Interviewer: How does an antibody grip a surface where greasy side chains lie among charged ones? That is the problem posed by this DUF952 domain-containing protein from Balneolaceae.

The target sequence is: MIRKLLEIDLLFTLIRKEDWKAFSESGIFEPDSLEEQGYIQCFLGSQIQEAANSFFSKENDLLLIVIDPLRLQVPIKHEKEGDQTYPNVYGSFSIDAIIDRIVLRKGKKGDFSVKVKHFD

The starting antibody Fv is: VH: EVQLVQSGAEVKKPGSSVKVSCKASGGTFSSDSFSWVRQAPGQGLEWMGVITLLFDLTNYAQKFQGRVTITADESTSTAYMELSSLRSEDTAVYYCARARGGSLGLLSWGQGTLVTVSS VL: NFMLTQPHSVSESPGKTVTISCTRSSGVIGEFSVQWYQQRPGSAPTTVIYENNTRPSGVPDRFSGSIDSSSNSASLTISGLKTEDEADYYCQSYDVFLGTSVFGGGTKLTVL

Structure prediction before any mutation:
């Protein structure tokens, strides 16, 4: 178990694209959810599509934030919500931990479609 | 630190193709993006395209759409750029660069590969 | 699609400060991060600023970047100029929504 945690996959979170400007200017990733609930809800690659369509169904565009967890200085806790377990990040962090940003757009069917290539 | 080593200089005839390689060492290859940027003699930098390995996505500059193909081989940690239907104005130094984050800031650059297109 | 416009050349004396501008033709300069690259003659570019104002490891703190919303421009500022700073400088921005990257035309810095 401990060795599996040290081999953490990339983490992902979703924000509105207009929210990025403030983080770019400050150098700190600190979405409103951190203040409101005390953590940043993140996702594994397999969880992104469902999360986008469940939690962000009213948005037309989203910014997918790709996080290298090895660059975080705050705890990551895997916590259940419904029938899913999400990697929650307990604190703000430097945008140096963000290795990519991807725009997600709804397709013709009105939902987000996104795939994350698996590593090995 | 990621280091990028490109294949050697090439001399090509008009109408042919060239495929330049860019071998990465250090870092995590599959989580990076790799851009190709060229520079004609005495000119500025010109973006050609990018491959984002995490999502297996490519984006090409419109000028090169249909002539450029960017690929990667994860087993050898090597990115490739192939430019077809070469013309004399394609004579340039071709750079690969590692991008990090969605801003695609190019943090590591290869040494460059001179491609000369002449009759 | 958009353009990034830089002055063709700038010059300044050692020990002084120079600022190189990068103006975006359409859209908003701060919407997507601006990078700055240094290229000495015969060499590959190197990154001196990314994400508007962040220095890679090994880049001296006399290099800084900034955004000016009122002029829709980014700036690279080099203080305490040294003769080794003589190079070409390029700004760049990637518009993730267009899927395209744009370089400025480049600025030749002469240190006299």

Designer: It has to cover nonpolar groups while leaving charges with water or a partner. All structures and binding outcomes here are computational estimates, and none has been measured. H: and L: mark the binder's heavy and light chains, target residues have no prefix, and numbering is sequential along each chain. Each trial is compared with the best design so far, the parent sequence.

Interviewer: What does R to W at position H:100, in CDR-H3, do?

Designer: The starting design has no reliably predicted placement on the target, so its contacts, including this arginine's, are unknown. The variant ranks about the same, and its placement is also uncertain.

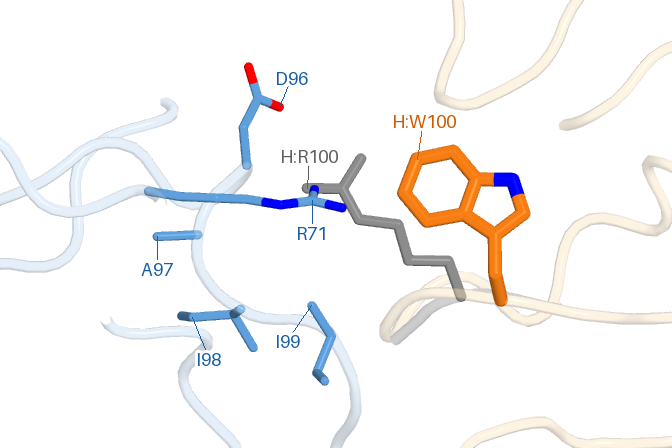
R to W at position H:100, with the old side chain gray, the new one orange, and target residues including R71 and I99 blue. In every panel, a dashed line is a polar contact in that particular model; a bond that most other predictions lack is treated as absent in the text.

Interviewer: And L to Q at position H:54, in CDR-H2?

Designer: The leucine's partners are unknown too. The ranking holds level, so leucine stays. Glutamine is modelled against F119, with a backbone-to-backbone hydrogen bond to K117, but those contacts bring no evident advantage.

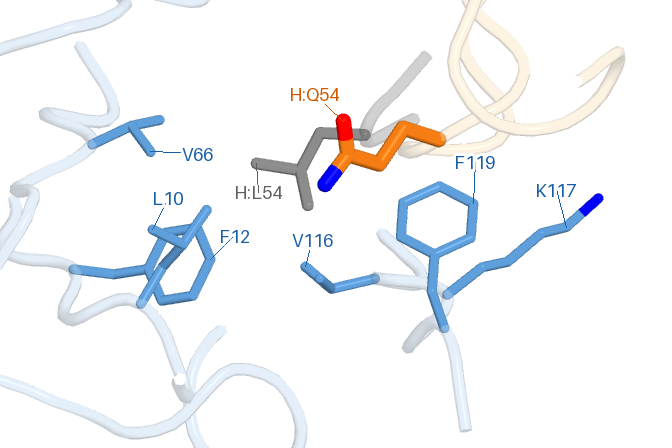
L to Q at position H:54, with target residues including K117 and F119.

Interviewer: What about L to F at position H:54?

Designer: Replacing that same leucine, phenylalanine ranks lower. The ring may be too bulky, but there are no dependable contacts to confirm that.

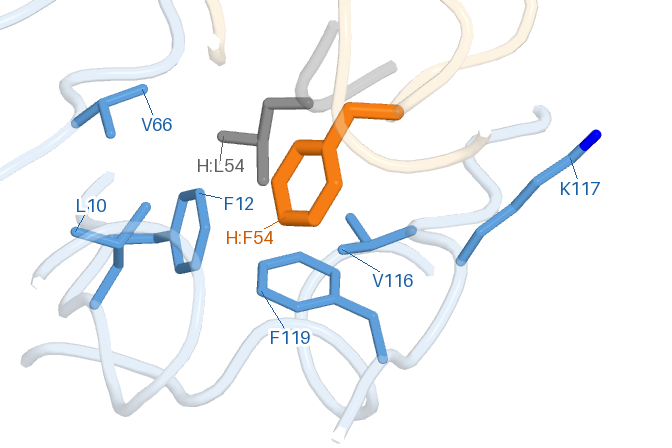
L to F at position H:54, with target residues including L10, F12 and V116.

Interviewer: Suppose F to Y at position H:55 comes with N to R at position L:52.

Designer: These sit in CDR-H2 and CDR-L2, with no contacts established. Together they leave the rank essentially unchanged and the docking unresolved, so neither is kept.

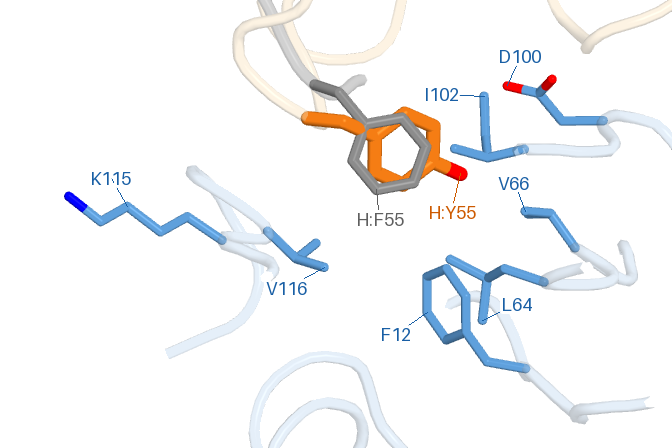
F to Y at position H:55, with target residues including F12, L64 and I102.

Interviewer: How does R to Y at position H:100 fare?

Designer: Against the parent sequence and its unplaced arginine, it roughly ties. Tyrosine hydrogen-bonds to R71, apparently to little benefit, and arginine remains.

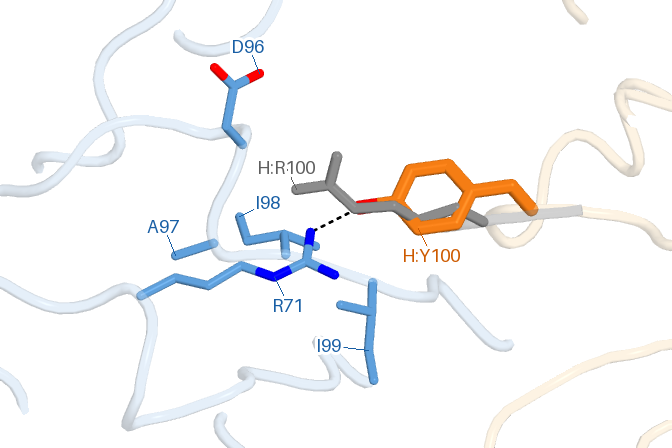
R to Y at position H:100, with target residues including R71 and D96.

Interviewer: What of G to H at position H:101 together with F to I at position L:97?

Designer: Neither original residue, in CDR-H3 and CDR-L3 respectively, has known partners at this stage. The pair ranks lower. No trustworthy complex explains why, and either mutation, or both, could be responsible.

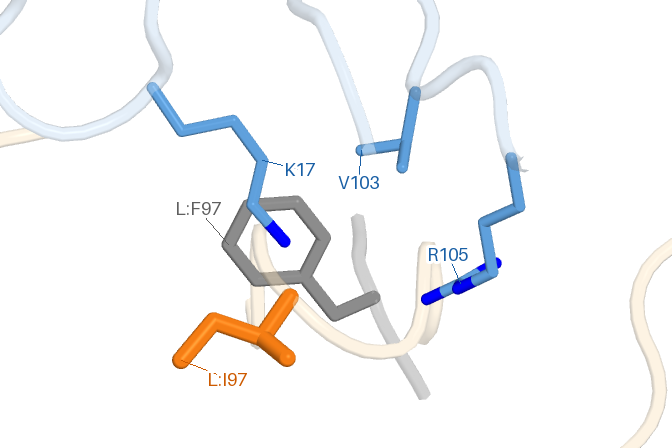
F to I at position L:97, with target residues K17, V103 and R105.

Interviewer: And T to K at position L:54, in CDR-L2?

Designer: The threonine has no assignable contacts. This variant ranks higher and becomes the parent sequence. The complex now has a credible arrangement, with L:K54 forming a salt bridge to D96. The long, positive side chain probably helps fix the binder's orientation by reaching that carboxylate.

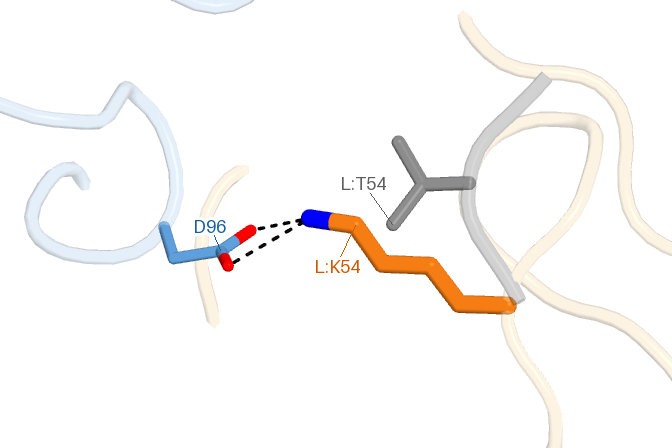
T to K at position L:54, with target residue D96.

Interviewer: What happens with F to I at position H:55?

Designer: H:F55 now nestles among F12, L64, V66, I102, V114 and V116. Isoleucine ranks about equally and is not adopted. It touches I102, V114 and V116, suggesting that a smaller hydrophobic group covers enough of this patch.

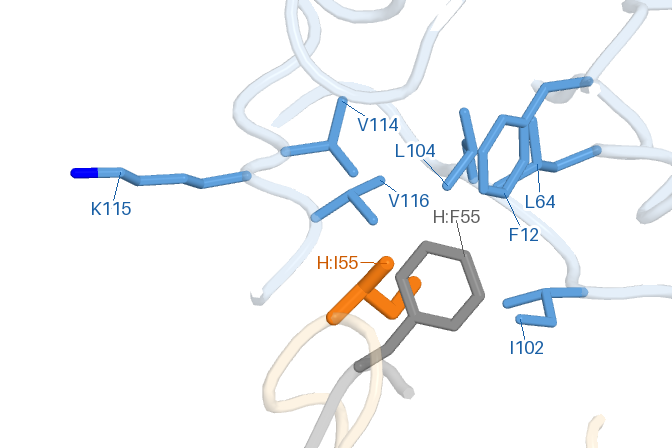
F to I at position H:55, with target residues including I102, V114 and V116.

Interviewer: And E to H at position L:31, in CDR-L1?

Designer: L:E31 makes backbone hydrogen bonds with W20 and S24. Histidine ranks far lower, and the binder no longer settles into a clear position. Its ring may fit poorly beside this helix, though no reliable contacts show that.

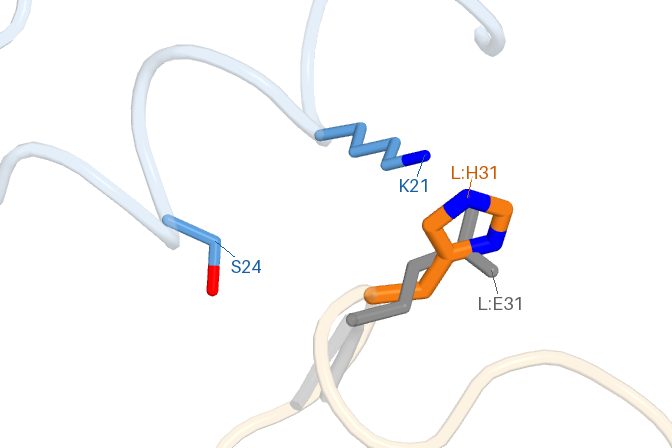
E to H at position L:31, with target residues K21 and S24.

Interviewer: What about L to S at position H:104, combined with E to I at position L:31?

Designer: H:L104, in CDR-H3, only grazes D100 and R101, while L:E31 has those backbone bonds to W20 and S24. The combination ranks far higher, and both mutations carry forward. H:S104 hydrogen-bonds to the backbone of I99, and L:I31 keeps the W20 bond while resting against K21. Elsewhere, H:R100 gains contact with I99 and H:G102 a backbone hydrogen bond to D100, although L:F97 loses touch with V103.

Serine's small size may let CDR-H3 approach the target strand, and isoleucine may suit the hydrocarbon stem of K21. Since they arrive together, neither can be credited alone.

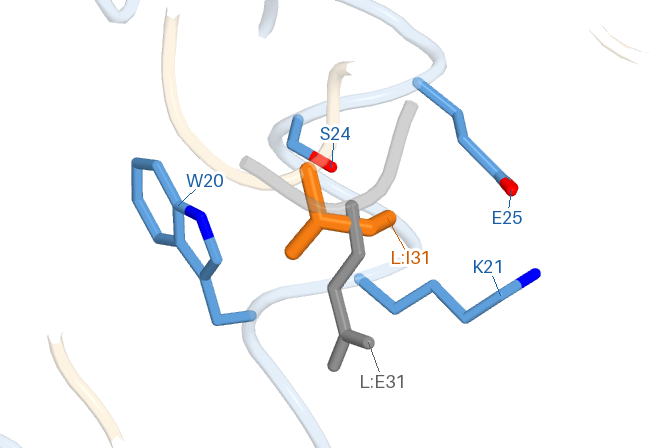
E to I at position L:31, with target residues W20, K21, S24 and E25.

Interviewer: How about G to E at position L:99, in CDR-L3?

Designer: The glycine makes no persistent contact with the target. With glutamate the design ranks higher, giving a new parent sequence. L:E99 forms a salt bridge with R105, and L:K54 now also lies snugly against D96. The likely benefit is a charge pair at a previously unused position.

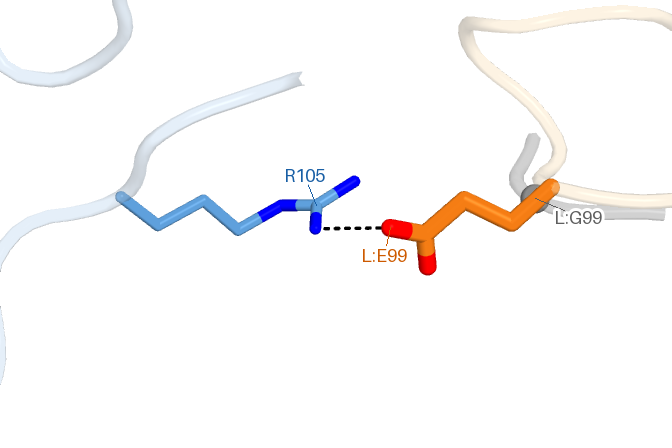
G to E at position L:99, with target residue R105.

Interviewer: What does G to P at position H:102 do?

Designer: This CDR-H3 glycine bonds to D100 through its backbone. The proline variant ranks far lower. It touches D100 without that bond, and neighbouring H:S103 loses its hydrogen bonds to D100 and the R101 backbone. A new backbone bond between L:F97 and R105 does not compensate. Proline lacks an amide hydrogen and restricts the loop's shape, which plausibly disrupts the network.

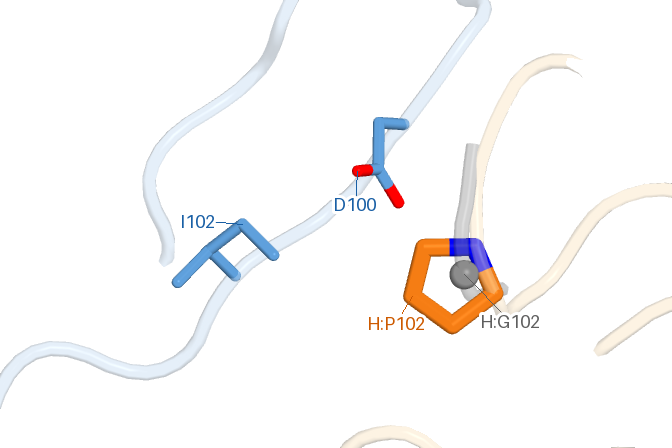
G to P at position H:102, with target residues D100 and I102.

Interviewer: And L to Y at position H:53, in CDR-H2?

Designer: The leucine just brushes K117. The rank hardly moves, so the parent sequence stands. Tyrosine presses against K117, but the salt bridge from framework residue H:E74 to K117 disappears, as does the close packing of L:K54 with D96. Gains and losses may cancel.

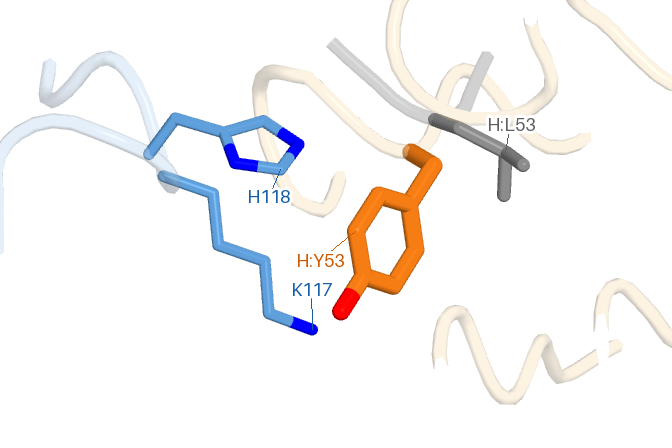
L to Y at position H:53, with target residues K117 and H118.

Interviewer: What about D to K at position H:56, in the same loop?

Designer: The aspartate lies against K117. Lysine ranks far lower and leaves the binder without a reliable placement. Repulsion between the two lysines is a reasonable inference.

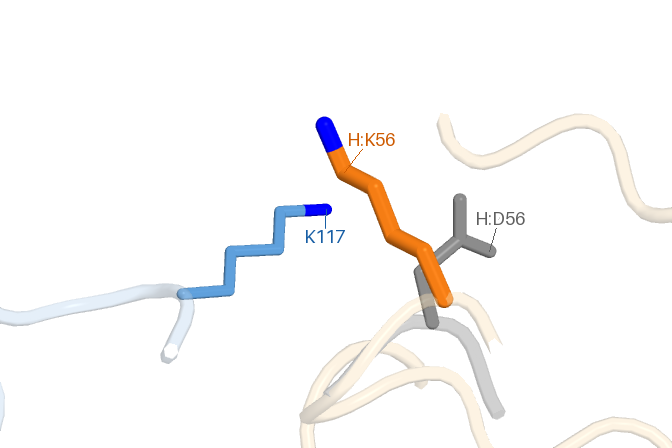
D to K at position H:56, with target residue K117.

Interviewer: Which design is best overall?

Designer: The one carrying T to K at position L:54, L to S at position H:104, E to I at position L:31 and G to E at position L:99. It ranks far higher than the start, and its interface is predicted with confidence.

Its sequence is: VH: EVQLVQSGAEVKKPGSSVKVSCKASGGTFSSDSFSWVRQAPGQGLEWMGVITLLFDLTNYAQKFQGRVTITADESTSTAYMELSSLRSEDTAVYYCARARGGSSGLLSWGQGTLVTVSS VL: NFMLTQPHSVSESPGKTVTISCTRSSGVIGIFSVQWYQQRPGSAPTTVIYENNKRPSGVPDRFSGSIDSSSNSASLTISGLKTEDEADYYCQSYDVFLETSVFGGGTKLTVL

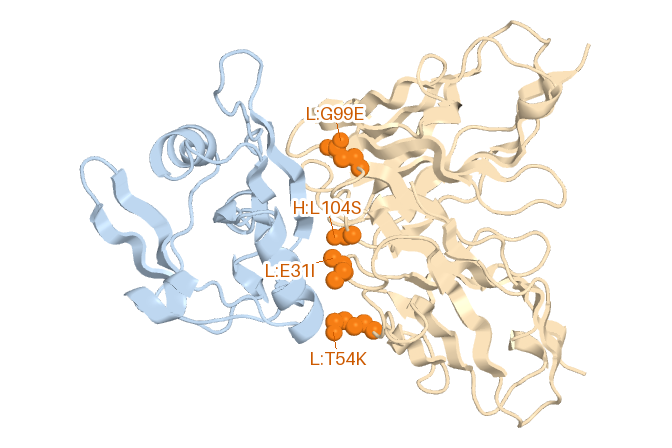
The whole final complex, with the target pale blue, the binder pale orange, and side chains that differ from the start as orange spheres.

Interviewer: So what does this target want from a binder?

Designer: The predictions favor hydrophobic cover from CDR-H2. H:L54 meets L10, F12, V116 and F119, while H:F55 occupies the patch around I102, where isoleucine also serves. In CDR-H3 they favor small residues able to hydrogen-bond, with H:G102, H:S103 and H:S104 following the strand from I99 to R101. On the light chain, nonpolar L:I31 and L:F32 lie against K21 and W20 respectively, though the support for L:I31 is shared with H:S104.

Around these contacts, the predictions favor complementary charges: L:K54 for D96, L:E99 for R105, and acidic H:D56 and H:E74 near K117. They disfavor proline at H:102, lysine at H:56, histidine at L:31 and, in the starting background, phenylalanine at H:54.